How do you get a small helical protein to hold on to a surface that is part grease, part charge, and built largely from loops? That is the problem posed by this site on L-dopachrome isomerase from Pleocyemata. Covering nonpolar side chains pays, but every polar group stripped of its water needs a new partner.

Here is the target: MPFVKLVTNLPDHKLSEEFHLALSAKIAKELNKPEDVSLSQHVSITLECGRRLSRQRSFAPVCELHVASLALDTRDKTQPLARAMTDFLHQHTGIPSNRILMSFSSPLPHMVGLDGHVI

And here is the starting minibinder, which has no well-defined binding pose: MLSKEEQGAFMLANYLEWVGDLERERRAALAAGSPDSLREARETLQRIKEAASIFLSDYNFLMN

This is the structural model for those sequences.
């Protein structure tokens, strides 16, 4: 059950609901194992537009992508995801790749909850 | 450090507790028998199906 947050200084009208669903689908595809046909239904996306962000003392277009997913804990998993998501975000937002930042986390199952239960 | 096998065992135990709670809720709604309670029982069944889907996905993601 992946949790994803995209934070950007791009204004809300620049990033449509179609982009939001495309982002969700891209995350599910990049995390998907061949046998996990339901992963796309379990991705949660928060999109925060219009935030004040800076990098290298500049307020030029920038974003941060934060992905929390079980077992997202080795370089063999995070490097391909970072490449794929950087390319996706650059292509869809126009933000230069060196202004697209990412963090990855791998919570233990009991650090994730839904419907009043840990998983 | 928790092994993947230990994490999987905890996930199964938590899943069984989750579904156990939902099934008790569903049975209570069926026993009440009103149109509203029967609708709640059907909605609770959908929550059970979702919990199963999440468990299967996350367990597979953790273990494979």
């Amino acid at each position: 059950m992946p949790f994803v947050k995209l934070v950007t200084n791009l204004p809300d009208h620049k990033l449509s609901e179609e982009f939001h669903l495309a982002l969700s689908a891209k995350i599910a595809k990049e995390l998907n194992k061949p046998e996990d046909v339901s992963l796309s239904q379990h991705v949660s996306i928060t999109l925060e537009c219009g935030r004040r962000l800076s990098r290298q003392r500049s307020f030029a277009p920038v974003c941060e992508l934060h992905v929390a997913s079980l077992a997202l804990d080795t370089r063999d998993k995070t490097q391909p995801l970072a490449r794929a998501m950087t390319d996706f975000l650059h292509q869809h937002t126009g933000i230069p790749s060196n202004r697209i930042l990412m963090s990855f986390s791998s919570p233990l199952p009991h650090m994730v909850g839904l419907d009043g239960h840990v998983i | 450090m928790l092994s993947k096998e230990e994490q999987g065992a905890f996930m199964l135990a938590n899943y069984l507790e989750w579904v156990g709670d939902l099934e008790r809720e569903r049975r209570a709604a069926l026993a009440a028998g009103s149109p509203d309670s029967l609708r709640e029982a059907r909605e609770t069944l959908q929550r059970i199906k979702e919990a199963a889907s999440i468990f299967l996905s996350d367990y597979n993601f953790l273990m494979n």

All structures and effects here are a model's predictions, plausible but never measured. Each candidate makes a few swaps in the parent, our best design so far, and swaps always refer to the binder.

## Candidate 1

We begin with Q46E+D58M, and predicted affinity holds about steady. Both swaps sit in helix 2, one adding a negative charge and the other removing one. Neither design settles on the target, so we have no contacts to interpret, and we keep the parent.

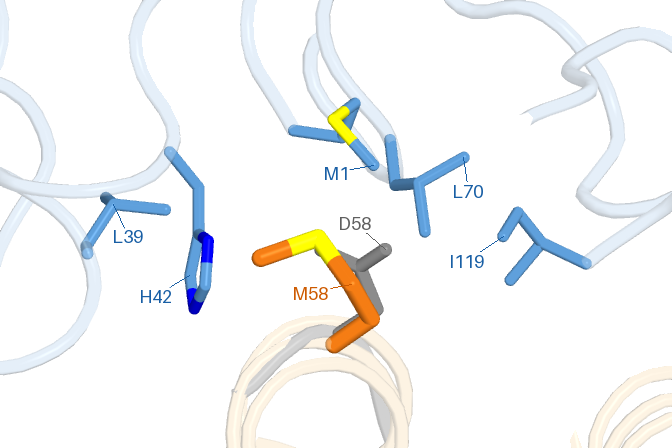
D58M near target M1, H42 and L70, with the old side chain gray, the new one orange and target residues blue. The close-ups each come from a single predicted structure, whose polar contacts are dashed; some don't hold up in repeat predictions, and the text doesn't count them.

## Candidate 2

M11V+N60D is predicted to disfavor binding. Helix 1 gets a shorter, branched side chain and helix 2 an acid. There is still no reliable pose to explain the loss, and the parent stays.

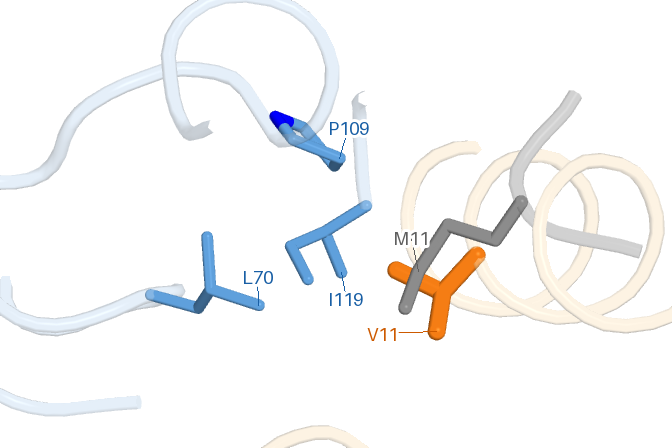
M11V beside target L70, P109 and I119.

## Candidate 3

Per the model, R47A+F61Q probably lowers affinity. Helix 2 gives up a positive charge and an aromatic ring. With neither design placed convincingly, we cannot say which matters, and we drop both swaps.

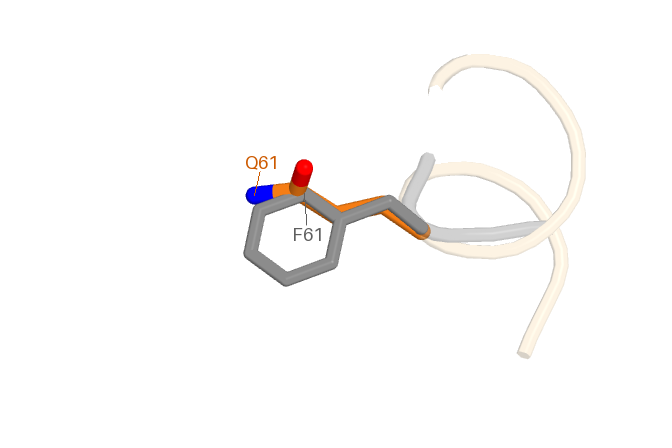
F61Q, with the old binder laid onto the new pose and no target residue near enough to draw.

## Candidate 4

Modify the binder through I54Y+D58N, and its predicted affinity rises sharply. Now we have a defined pose. From helix 2, Y54 lies against target M1, H42, L114 and I119, while N58 meets target M1 and L70. Both hydrogen-bond to the backbone of target M1.

Why might that work? Tyrosine offers a broad ring tipped with a hydroxyl that isoleucine lacks, and asparagine replaces a charge with an amide that can donate hydrogen bonds. Both plausibly suit a greasy patch with exposed backbone, though we cannot divide the credit. This becomes the parent.

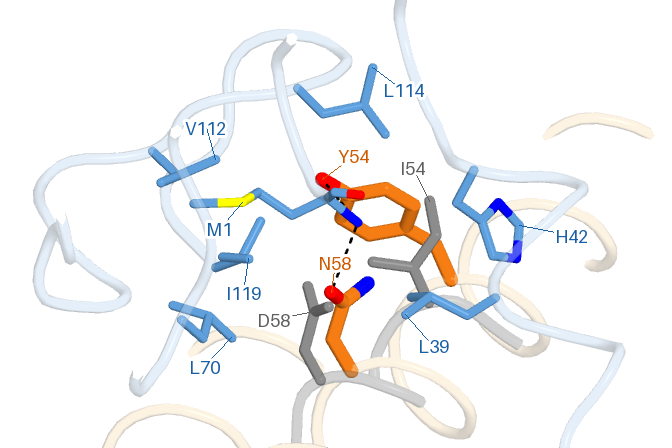
I54Y+D58N among target M1, H42, L70, L114 and I119.

## Candidate 5

N14Q+L22V, in helix 1, strongly disfavors binding in the model. In the parent, N14 only grazes target V118 and I119, and L22 grazes target D115, yet the candidate loses its defined pose. Such faint contacts do not explain that, although valine's poor fit to helices might contribute. We keep the parent.

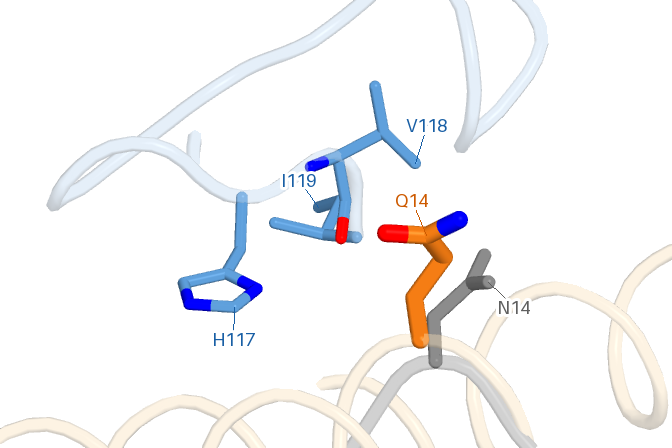
N14Q, laid onto the parent's pose, near target H117, V118 and I119.

## Candidate 6

The model says W18R+Y54M probably lowers affinity a great deal. In the parent, W18 on helix 1 covers target L114, D115 and H117 and hydrogen-bonds to that aspartate. With its ring and that of Y54 gone, no clear pose remains. Flexible chains seem poor substitutes for at least one of these aromatics, so both stay.

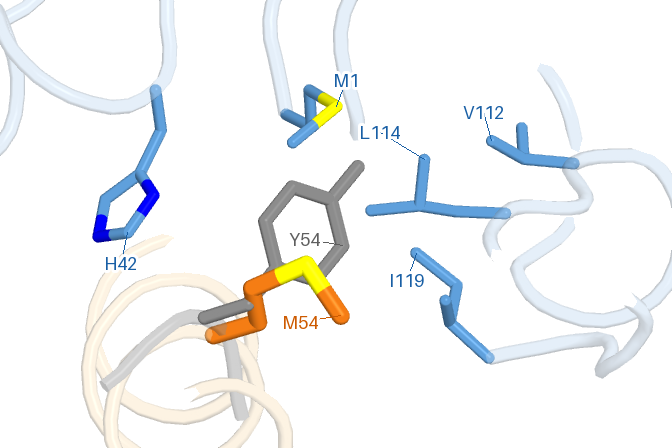
Y54M beside target M1, H42, L114 and I119.

## Candidate 7

With A29V+F61L+N64H, expected affinity rises. On helix 2, F61 touched target L31, L39 and L70; the smaller L61 sits against target P2 and L39. At the binder's tail, H64 brushes target E35 and K77, where asparagine had no lasting contact. Position 29 in helix 1 has no steady partner either way. Leucine may fit this nonpolar patch better, but its effect is not isolated. All three swaps go forward.

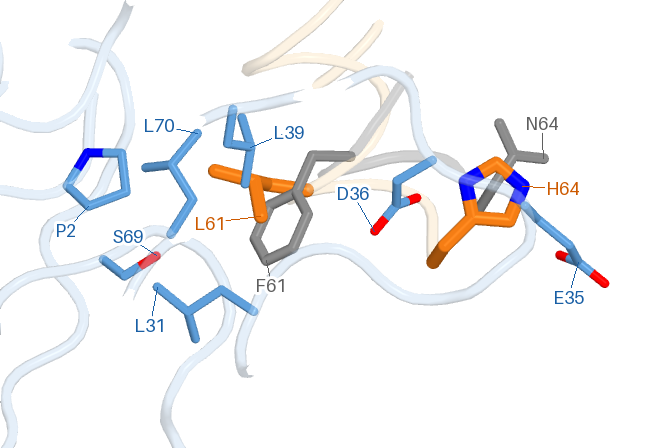
F61L+N64H with target P2, L31, E35, L39 and L70.

## Candidate 8

E50M+N58M, within helix 2, is computed to disfavor binding heavily. E50 had no regular partner, whereas N58 bonded to the backbone of target M1 and nestled against target L70 and I119. The pose becomes uncertain, and losing that compact amide is the likelier cause. The parent stands.

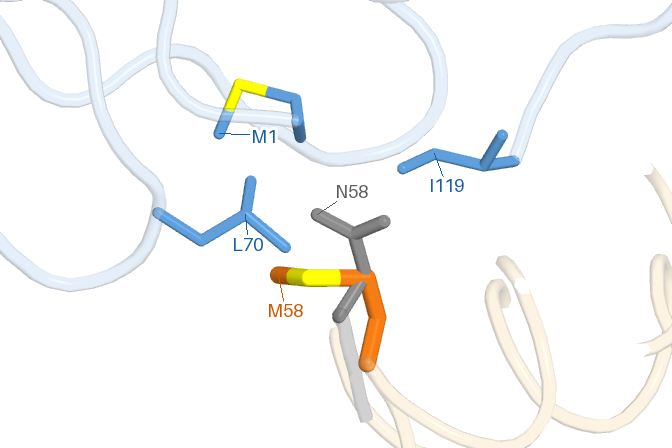
N58M, laid onto the parent's pose, near target M1, L70 and I119.

## Candidate 9

Per the model, K4R+N60Y probably boosts affinity. Early in helix 1, K4 sat near the like charge of target K77. R4 still does, but it also rests on target A71 and forms a salt bridge with target D73. On helix 2, N60 merely skimmed target V37, while Y60 leans on target P34. Arginine's reach and the liking of aromatic rings for proline could both help. This is our new parent.

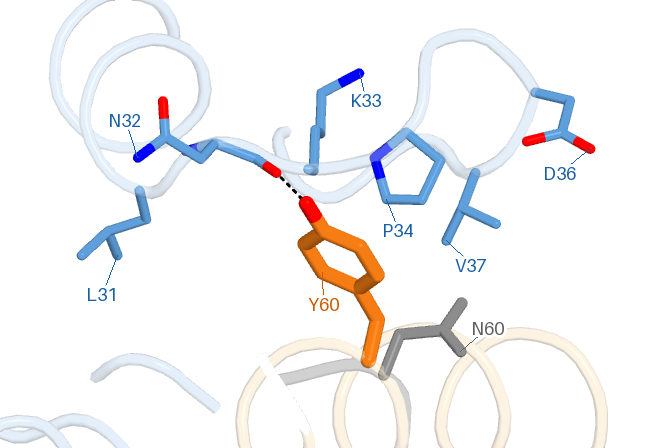
N60Y beside target K33, P34 and V37.

## Candidate 10

Change the binder by Q7I+N58M, and predicted affinity falls steeply, leaving no dependable pose. Q7, on helix 1, had rested against target P109. Notice that in this parent N58 touches target L70 and I119 without its earlier hydrogen bond, so if it matters here, size and shape may be why. Neither swap is kept.

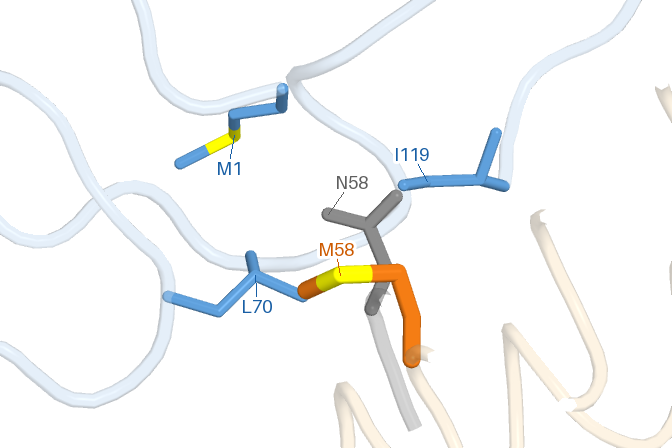
N58M, overlaid on the parent's pose, with target M1, L70 and I119.

## Candidate 11

S53Q+N58V, on the binding face of helix 2, is expected to disfavor binding severely. The small S53 hydrogen-bonded to target Q41 and H42; now the binder cannot be placed reliably. Glutamine may be too long for that spot, and branched valine may fit poorly where N58 sat. We stay with the parent.

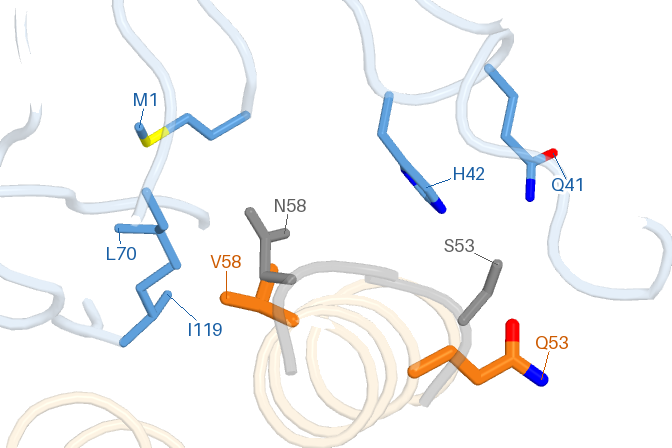
S53Q+N58V, laid onto the parent's pose, near target M1, Q41, H42 and L70.

## Candidate 12

According to the model, Q7W+M11V+W18I probably cuts affinity sharply. This remakes the contact face of helix 1, where Q7 met target P109, M11 lay across target L70, P109 and I119, and W18 bonded to target D115. No firm pose survives. Added bulk at 7 or lost reach at 11 and 18 could be responsible, and the parent stays.

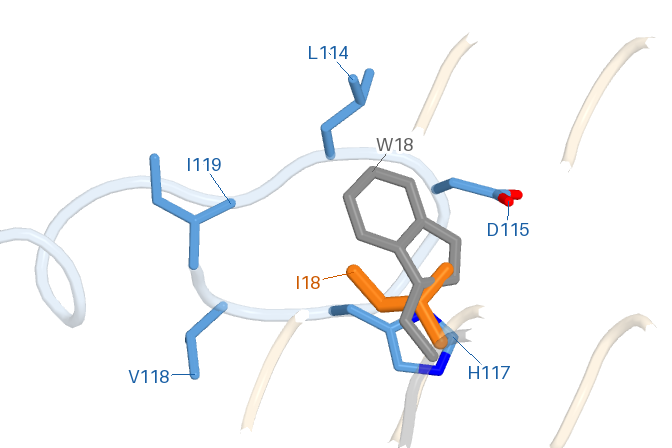
W18I, laid onto the parent's pose, beside target L114, D115 and H117.

## Candidate 13

Through D21T+Y60L, computed affinity falls a long way. D21, on helix 1, hydrogen-bonded to target H117, and threonine finds no lasting partner. L60 contacts target V37 instead of P34. The binder also shifts, and Y54 loses its bond to the backbone of target M1, suggesting that changes at the edge can unsettle the center. We discard both swaps.

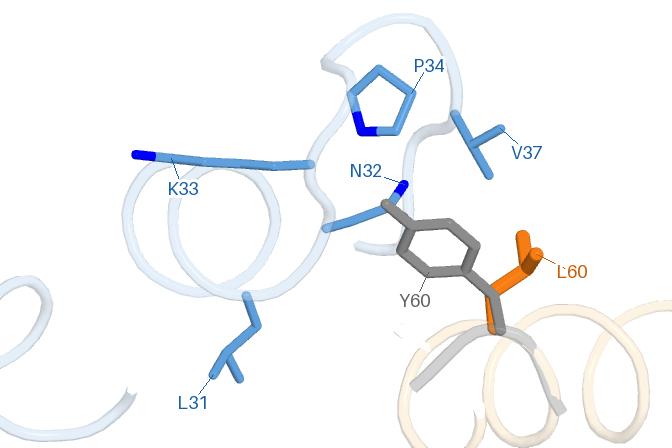
Y60L with target P34 and V37.

## Candidate 14

Y54M+L61I, within the binding region, strongly disfavors modelled binding. M54 still touches target M1, L114 and I119, but loses target H42 and the backbone hydrogen bond. I61 keeps target L39 and trades target P2 for L70. Elsewhere, N58 regains its contact and bond with target M1, while W18 loses its bond to target D115. Nonpolar contact alone may not suffice at 54, though isoleucine could share the blame. The parent holds.

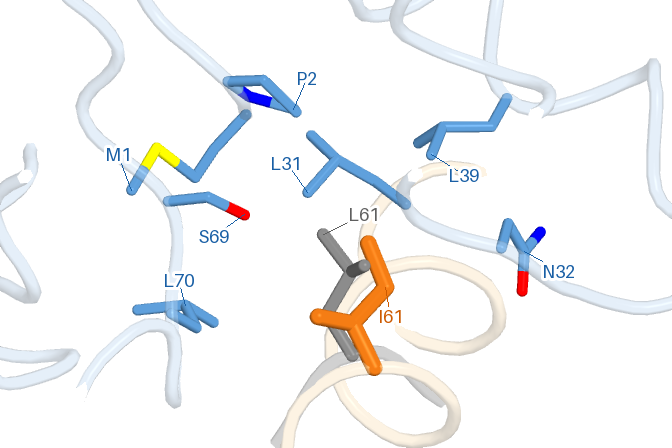
L61I among target P2, L39 and L70.

## Candidate 15

Per the model, R47Y+L62F probably lowers affinity greatly, and the pose is no longer clear. Tyrosine cannot replace the salt bridge from R47, on helix 2, to target D115. L62 only brushed target L70, A71 and P109, and a larger ring might crowd them. Neither swap goes forward.

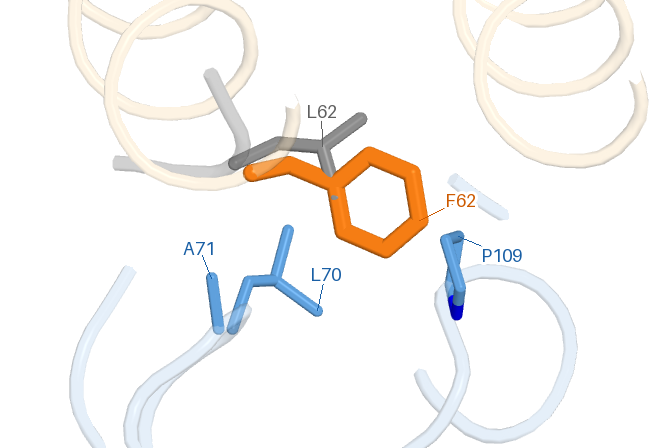
L62F near target L70, A71 and P109.

## Candidate 16

Alter the binder with N14F+W18Q+S53N, and predicted affinity plunges, with no trustworthy pose. A large ring replaces the lightly engaged N14, the indole over target L114 and H117 disappears, and an amide replaces the hydroxyl serving target Q41 and H42. Any of these could be costly, and we keep the parent.

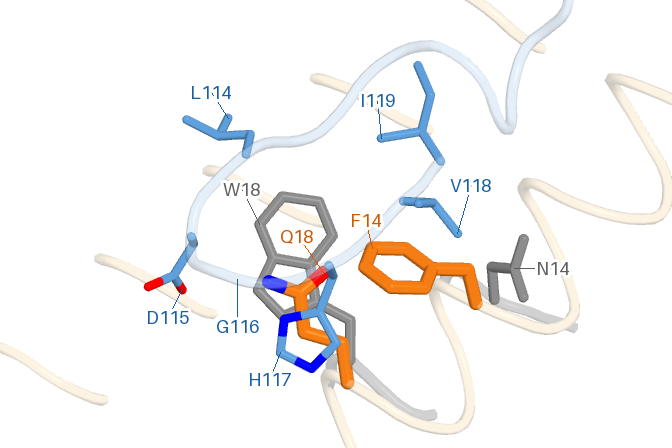
N14F+W18Q, laid onto the parent's pose, near target L114, D115, H117 and V118.

## What this target asks for

The best design is candidate 9, predicted to bind far better than the start. It carries K4R+A29V+I54Y+D58N+N60Y+F61L+N64H, and it reads: MLSREEQGAFMLANYLEWVGDLERERRAVLAAGSPDSLREARETLQRIKEAASYFLSNYYLLMH

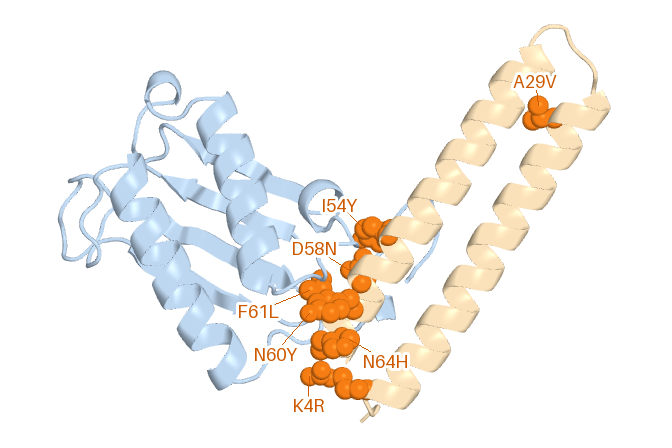
The final complex, with the target pale blue, the binder pale orange and side chains changed from the start as orange spheres.

At the center, the predictions favor aromatics that can also hydrogen-bond: tyrosine at binder position 54, reaching the backbone of target M1, and tryptophan at 18, reaching target D115. Beside them they favor compact polar residues, serine at 53 and asparagine at 58. Binder Q7, M11 and L61 cover the target's nonpolar patches, and Y60 offers a ring to target P34. Around the rim, they favor complementary partners: R4 for target D73, R47 for target D115 and D21 for target H117.

They argue against replacing the central aromatics, enlarging 53, putting methionine or valine at 58, or removing the rim's charged partners. Since the swaps always came in groups, each single-position preference remains an inference.